# Design review: a minibinder against a Gilvimarinus response regulator

The target is a response regulator from Gilvimarinus.

Target sequence: MMSKETILLVEDNADDAELALLSLKHISGDYHIQLVTDGEQALEYLYAQGRYASRPIEQKPALVLLDINLPHGNGLSVLQRMRASAEHHQTPVLILTTSDELTDLVQTRQLGANSYLQKTVDFRHFTSRLHQELNHWLARAS

Starting binder sequence: LREFVREIRRRARETTSPLEAKLYLDFADWAEEFADEQERRGIPVSDEELDWYKRLFDANLRFVRRQ

Structure prediction before any mutation:
């Protein structure tokens, strides 16, 4: 039986994290979802260090949902670090943002993000986009 | 689930917030579509599914209220 793929959710706002977790419930397939609340925890989980040093290899993230508005402004640093490393230089990263500003979207693309998901009041659109992006990027990772 | 949909539509009529009213009506329509589909298929809506709809609604309402 195939192990569930792991999605790393990086989100410091508890309400936004709950919304994402609930939206993921309706996505086809079973996923193990790991929540971390800042960039330091994200890096520890990605590289099995610190509080996550015992993370099993089968729980290595196949995809990252990354809110760039993290404490200490380090969300983009997580992406930059991943793209500089051999281990995660191709791991899919989907940016979570409330922004629809073109410059923000261009910046995340230039840093190597695969796509973005706008956090919006249109919950049907958000859930549909989340489903589409996960199916697309997780199918490629297998 | 239909009782929940009726309550949401009642809230839509009572609110003065356009964003909340839109959420209430859009969510009610979406949940009713699911209820209609399950009735057509003869599949009852489970307590777990109902709880999920209620939690998802509450999470979306909290997001809307921050806007």
């Amino acid at each position: 039986m195939m192990s569930k793929e792991t999605i790393l959710l990086v989100e410091d706002n508890a309400d936004d994290a709950e919304l994402a977790l609930l939206s993921l419930k309706h996505i086809s397939g079973d996923y193990h979802i790991q929540l971390v609340t800042d960039g330091e925890q994200a890096l520890e989980y990605l590289y099995a260090q610190g509080r996550y040093a015992s993370r099993p290899i089968e729980q290595k993230p196949a995809l990252v949902l990354l809110d760039i508005n993290l404490p200490h402004g380090n969300g983009l640093s997580v992406l930059q670090r991943m793209r500089a490393s051999a281990e995660h230089h191709q791991t899919p990263v989907l940016i979570l943002t409330t922004s629809d500003e073109l410059t923000d979207l261009v910046q995340t693309r230039q840093l190597g993000a695969n796509s973005y998901l706008q956090k919006t009041v249109d919950f049907r659109h958000f859930t549909s986009r989340l489903h589409q992006e996960l199916n697309h990027w997780l199918a490629r990772a297998s | 689930l239909r009782e929940f949909v009726r309550e949401i539509r009642r809230r839509a009529r009572e609110t003065t917030s356009p964003l909340e009213a839109k959420l209430y009506l859009d969510f009610a329509d979406w949940a009713e579509e699911f209820a209609d589909e399950q009735e057509r298929r003869g599949i009852p809506v489970s307590d777990e599914e109902l709880d999920w709809y209620k939690r998802l609604f509450d999470a979306n309402l909290r997001f809307v209220r921050r806007q």

Every structure and every verdict on binding here comes from a computed prediction, not a measurement.

## Helix 3 and the target surface around L19 and L22

F27H, E49N and R55E on the starting binder, which is the first template: a probable impairment of binding. On binder helix 3, R55 forms a salt bridge with target E18 and lies against target L22. E55 keeps the leucine contact but loses the bridge, since it now carries the same charge as its former partner. On helix 2, F27 rests against target F123, whereas the more polar H27 makes no lasting contact. Position 49 is off the interface in both forms.

New contacts appear between binder L19 and target V121, binder W30 and target T127, and binder L56 and target L22, but they apparently do not compensate. Either lost interaction could explain the decline, and the template stays as it is.

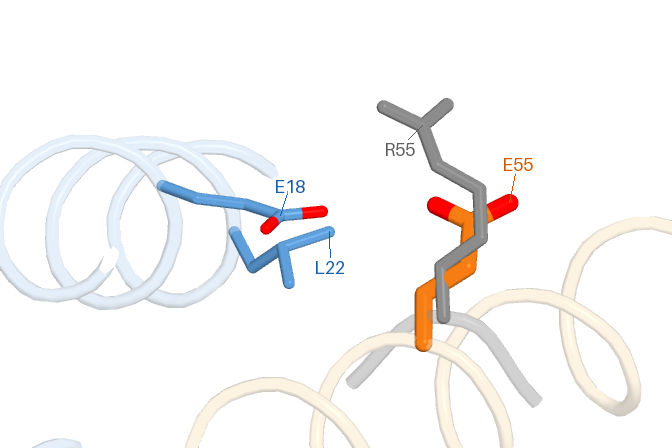
R55E beside target E18 and L22, with the old side chain in gray, the new one in orange and the target's residues in blue. Here and below, any dashes link polar atoms that lie close in one sampled model; the text goes by what most predictions agree on, which may be fewer bonds.

Checked in silico, L50F, W52Y and N60A look like a downgrade. Binder W52 hydrogen-bonds to the backbone of target L22 and covers target K25 and H26, while the smaller Y52 reaches only L22. Binder N60 sits against target F123, but A60 loses that contact and only grazes target L19. Position 50 does not engage the target either way. Binder L56 picks up target L22 and binder F63 picks up target D16, yet the lost coverage of H26 and F123 may matter more. None of these changes is kept.

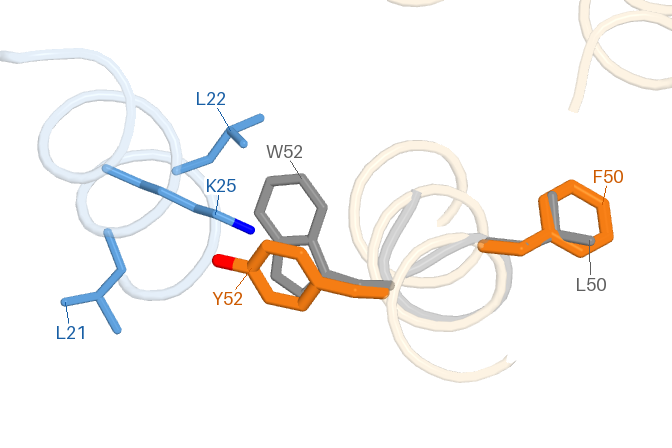
W52Y and L50F with target L21, L22 and K25, the old binder superimposed on the new pose.

E33D, N60T and F63L together probably impair binding severely. In the template, binder E33 forms a salt bridge with target R124, N60 meets target F123, and F63 nestles between target L19 and the loop residues K119, T120 and V121. The variant cannot be placed reliably on the target, so only the old contacts offer clues. Aspartate shortens the acid's reach, threonine branches close to the helix backbone, and leucine offers less surface than a phenyl ring. Any of these could contribute, and the template is unchanged.

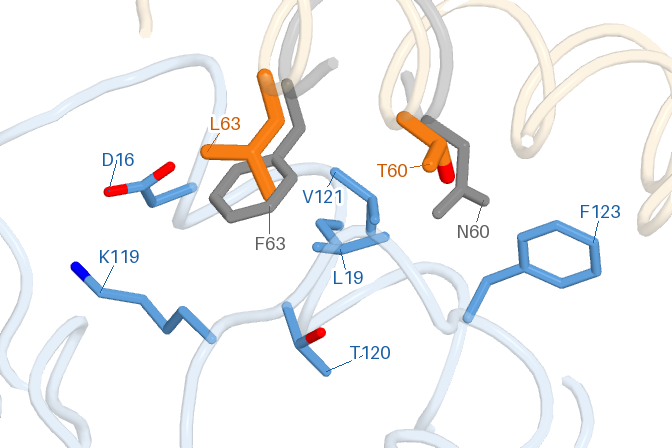
F63L and N60T among target D16, L19, K119, T120, V121 and F123.

The predicted interface for L56F is likely better than that of the template. Binder L56, on helix 3, only brushes target L19, L22 and S23. F56 settles against target L19 and S23 and extends to F123. The larger ring appears to fill a mostly nonpolar space that leucine leaves partly empty, spanning the target helices that carry L19 and F123. Because the change is made alone, the gain belongs to it, and this variant becomes the template.

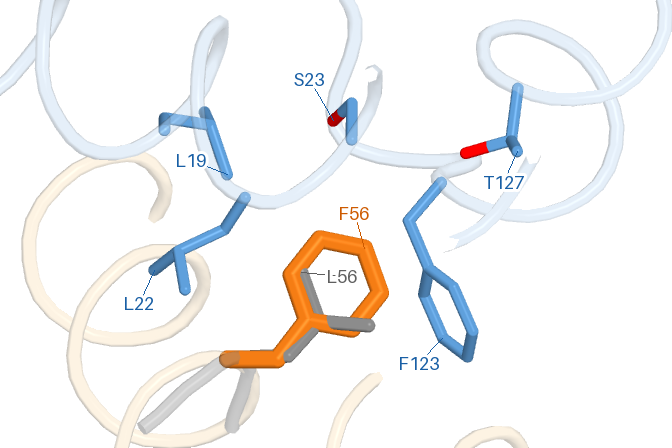
L56F with target L19, L22, S23, F123 and T127.

E33Y, R55K and N60E on the new template: a probable large loss of binding. No dependable bound arrangement emerges. Tyrosine cannot reproduce the salt bridge from binder E33 to target R124, and glutamate puts a charge where the neutral N60 meets target F123. Binder R55, which in this template lies on target L22 near the similarly charged K25, receives the mildest substitution. The lost bridge and a charge against an aromatic ring are both plausible causes, though neither is isolated. The variant is dropped.

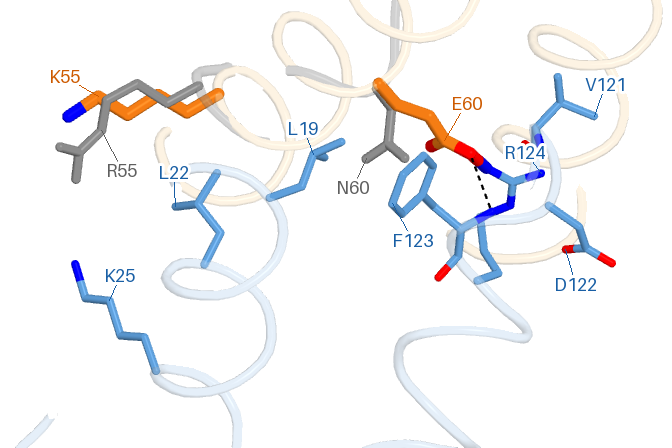
N60E and R55K with target L19, L22, K25 and V121 through R124.

## Helix 2 and the target's F123 and H26

In silico, L19K, F27L and V64A look like a step down. The binder's own L19, on helix 2, touches target V121 in the template, and lysine gives up that contact. Binder V64 also rests on V121, which A64 hardly reaches. L27 preserves the contact with target F123, and binder D26 now joins it there. Withdrawing nonpolar cover from V121 on both binder helices at once is a reasonable explanation, although a poorer fit of L27 is also possible. The template stands.

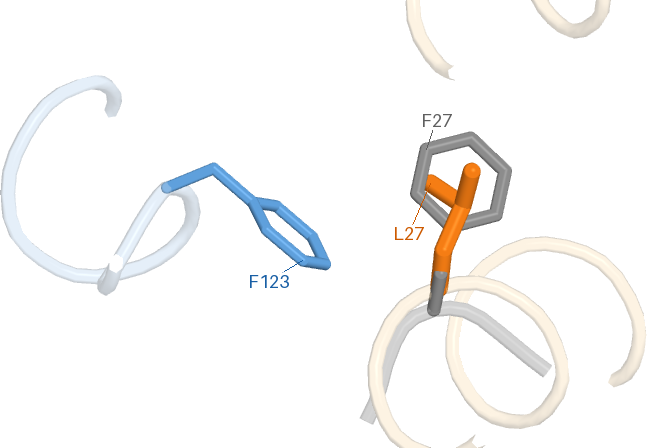
F27L next to target F123.

L25R, W30Y and W52E probably improve binding. Binder W30 lies against target F123 and R124. Y30 keeps those contacts and also meets target H26, with which it forms a hydrogen bond. E52 stays against target K25 and H26, where a negative charge should be comfortable, but gives up the tryptophan's packing and backbone hydrogen bond at target L22. Binder position 25 has no stable contact before or after.

Binder Y53 and F56 also close in on target H26, while binder D26 comes near target D122, a possible repulsion. The fuller enclosure of H26 may account for the gain, but no single change can claim it. The result does show that W52 is dispensable in this setting. All three changes pass into the template.

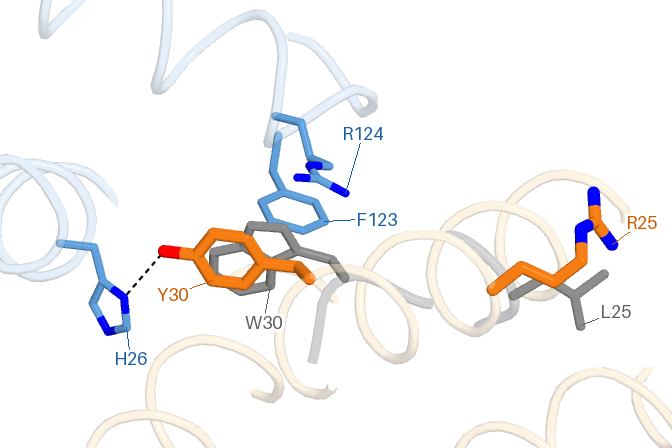
W30Y and L25R with target H26, F123 and R124.

## The target's V121 loop and the interface margins

With R11L, R55K and V64A, the predicted interface is likely on a par with the template's. Binder position 11, on helix 1, is away from the target. R55 now offers only a positive charge near target K25, whereas K55 lies against target L22. A64 still contacts target V121, and binder L19 comes back into contact with it. Alanine at 64 thus seems tolerable here, perhaps because L19 is available to share the job, as it is not in the L19K variant. The changes are not adopted.

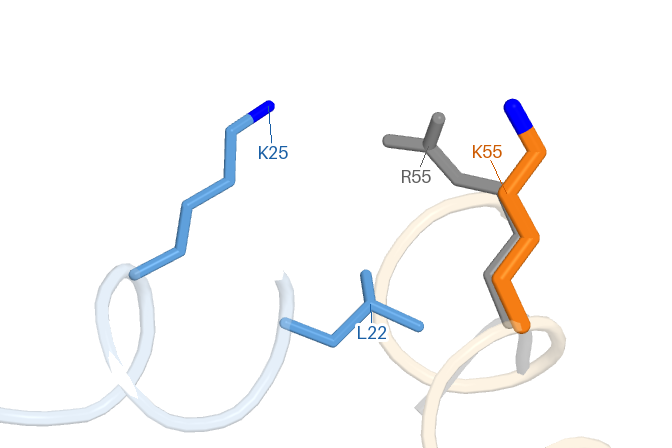
R55K beside target L22 and K25.

D26S, V64F and R66M probably weaken binding a great deal, and the model finds no convincing placement for the variant. Serine removes the binder's acid near target D122, which might be expected to help. However, methionine cannot replace the salt bridges from binder R66 to target D15 and D16, and phenylalanine may be too bulky for the place where V64 meets target V121. Any benefit from D26S is hidden in the combination, and the template is retained.

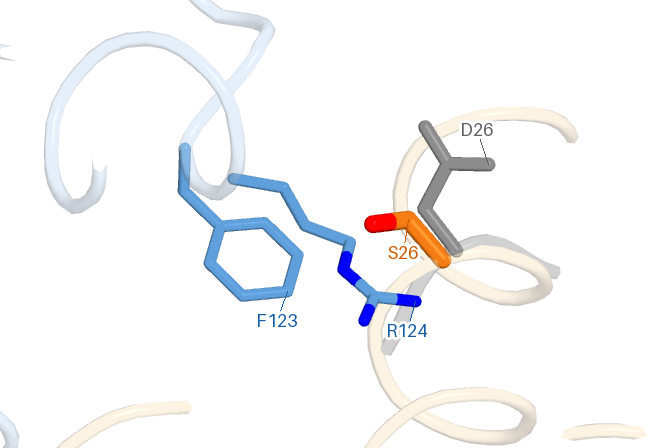
D26S with target F123 and R124, the variant superimposed on the template's pose.

Evaluated computationally, R11L, D51E and V64A look like a wash. Binder positions 11 and 51 make no persistent contact with either their old or new side chains. A64 again holds on to target V121, with binder L19 alongside, which supports the idea that a small side chain is enough there. The template does not change.

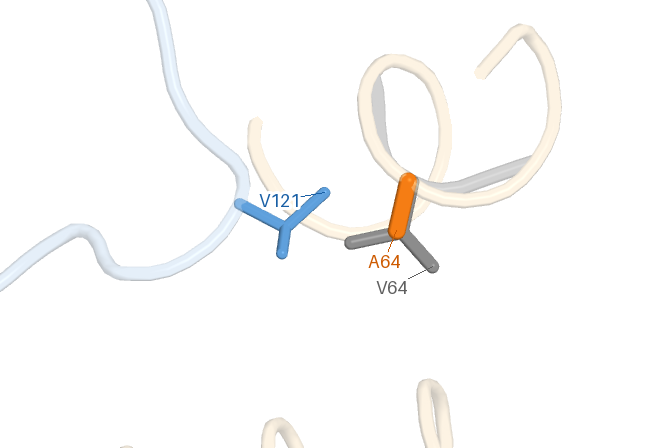
V64A next to target V121.

Q38K probably makes no real difference to binding. The residue sits on binder helix 2, and neither glutamine nor lysine engages the target, so the added charge has no evident partner to attract or repel. The template keeps Q38.

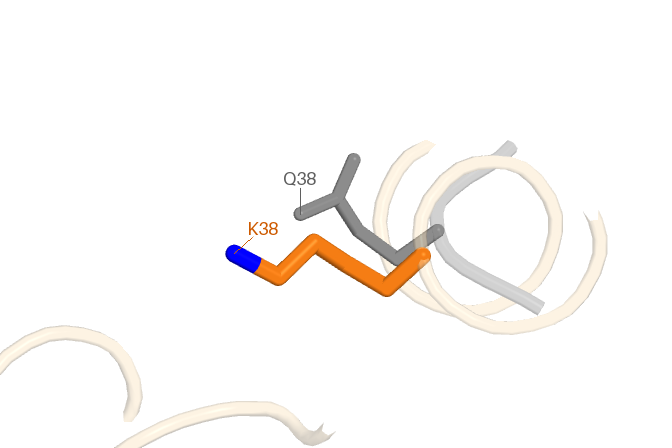
Q38K on the binder, with no target residue near enough to be drawn.

## The surface from the target's F123 to D15 and D16

For L23R, D26E and D29N, the predicted interface is likely far worse than the template's. All three positions are on binder helix 2: L23 presses against target F123, D26 lies near target D122, and D29 skims target R124. The variant has no trustworthy binding geometry. Arginine brings a long, charged side chain into a nonpolar contact, which makes it a natural suspect. Glutamate also keeps the unfavorable charge near D122, however, and asparagine removes an acid near R124. None is carried forward.

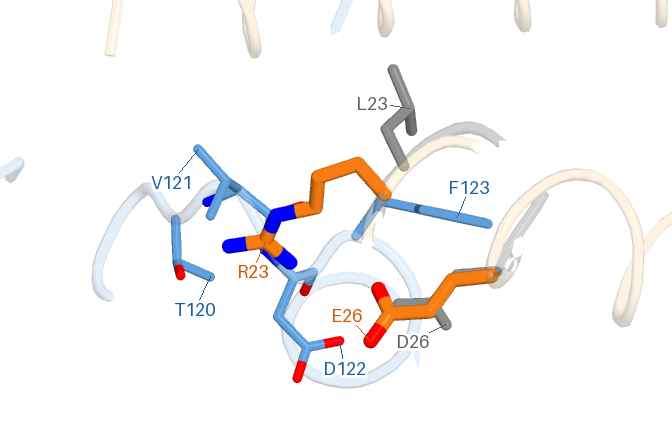
L23R and D26E with target T120, V121, D122 and F123, the variant overlaid on the template's pose.

L23K, D26I and F56W against this target: a probable severe impairment. The bound position is again uncertain. Lysine, like arginine, places a charge where binder L23 meets target F123. Binder F56 is by now surrounded by target L19, L22, S23, H26 and F123, so tryptophan may overfill a space that suits phenylalanine. Isoleucine removes the charge near target D122 without rescuing the combination. The template is kept.

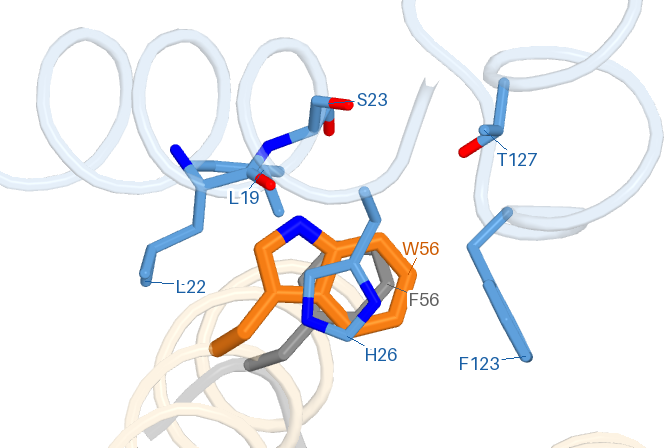
F56W among target L19, L22, S23, H26, F123 and T127, the variant overlaid on the template's pose.

Modelled together, F63Y, R66Y and Q67L look like a major downgrade, with no well-defined complex. Y63 adds a hydroxyl to the binder ring that fits against target L19, K119, T120 and V121, where it may lack room or a hydrogen-bond partner. Y66 removes the positive charge that pairs with target D15 and D16. L67 alters the binder's terminal residue, which touches target V121. Both variants that replace F63 fare very badly, as do both that replace R66, although other changes always accompany them. This variant is set aside.

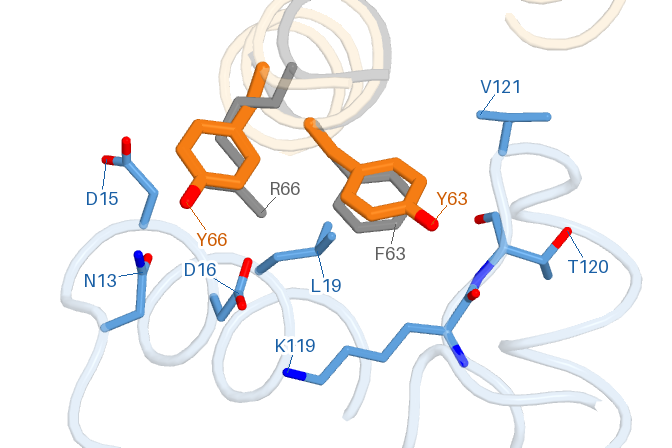
F63Y and R66Y with target N13, D15, D16, L19 and K119 through V121, the variant placed on the template's pose.

Y30R alone probably impairs binding sharply. Binder Y30 hydrogen-bonds to target H26 and lies against H26, F123 and R124, and with arginine the binder no longer has a reliable predicted position. The likely reasons are the loss of the aromatic ring and its hydroxyl, and the arrival of a positive charge beside target R124. Since tryptophan also supports an interface here, the site appears to suit a neutral aromatic residue. Y30 stays.

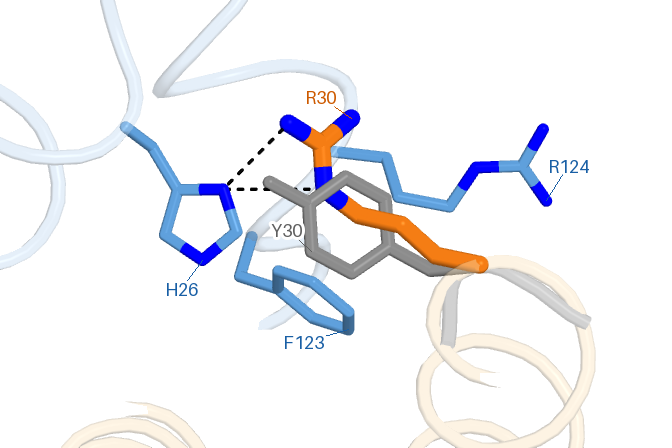
Y30R with target H26, F123 and R124.

## The rim near the target's D122 and L22

The predicted interface for K22N is likely about equal to that of the template. Binder K22, on helix 2, has only a glancing contact with target D122, and N22 has none that persists. Although the lysine and aspartate carry opposite charges, their loose encounter seems to contribute little. The template keeps K22.

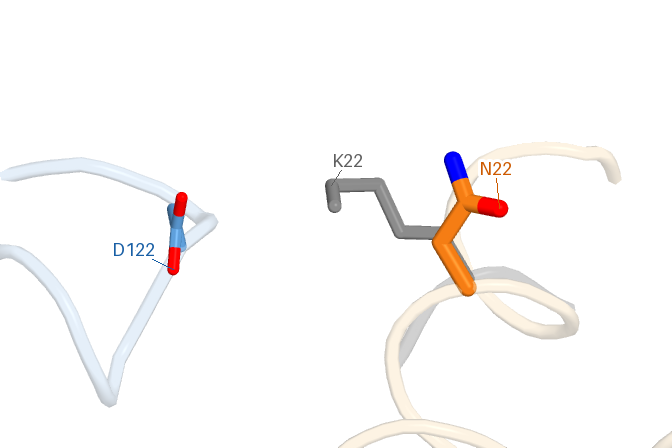
K22N near target D122.

L1M, R55K and V64A on the template: a probable improvement in binding. K55 lies against target L22, in place of an arginine close to the positive charge of target K25. A64 maintains contact with target V121, and binder L19 joins it. Position 1, at the binder's N terminus, makes no stable contact as either residue. The same R55K and V64A give the same contacts but no gain when combined with R11L, so the contacts do not explain the difference. This variant becomes the template.

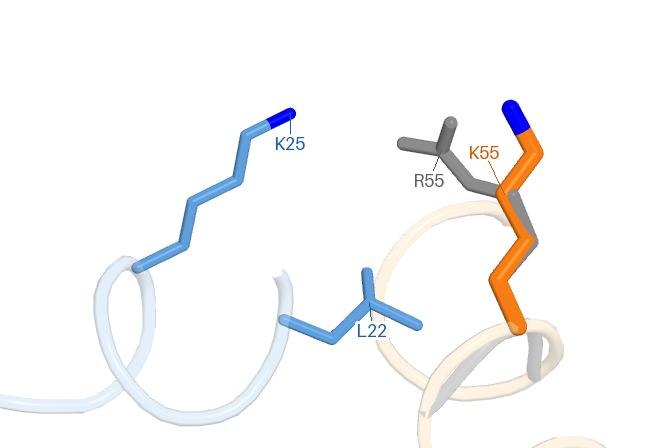
R55K with target L22 and K25.

## The whole interface

The best design overall carries L1M, L25R, W30Y, W52E, R55K, L56F and V64A. It is predicted to bind far better than the starting binder, and its interface is modelled with confidence.

Final binder sequence: MREFVREIRRRARETTSPLEAKLYRDFADYAEEFADEQERRGIPVSDEELDEYKKFFDANLRFARRQ

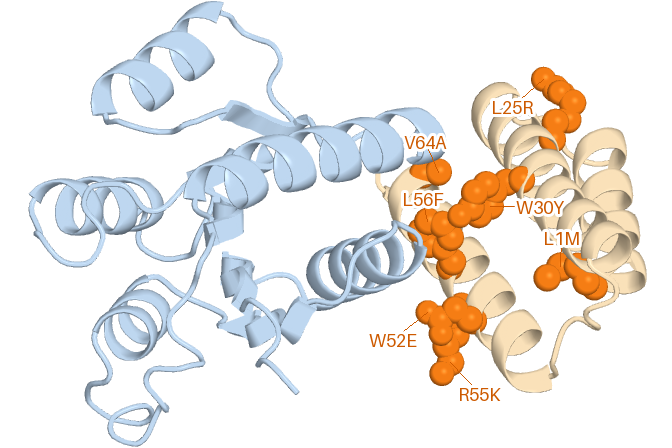
The final complex, with the target in pale blue, the binder in pale orange and the side chains that differ from the start as orange spheres.

The predictions favor a binder that covers target L19, H26 and F123 with well-fitted aromatic side chains. The clearest evidence comes from single changes: phenylalanine outperforms leucine at binder position 56, and tyrosine far outperforms arginine at position 30. Combined changes suggest keeping nonpolar L23 and F27 and neutral N60 around target F123, and F63 between target L19 and the K119 to V121 loop. Target V121 is served by alanine or valine at binder position 64, with leucine retained at binder position 19.

Around this core, the favored designs match the target's charges. Binder R62 pairs with target D15 and E18, although it is never varied, while R66 pairs with target D15 and D16, and E33 with target R124. The rim is more permissive, accepting glutamate at binder position 52 and lysine at 55.

The predictions argue directly against arginine at binder position 30. With less certainty, because these changes come in groups, they also disfavor a charge at 23 or 60, tryptophan at 56, phenylalanine at 64, and the replacement of E33, F63 or R66.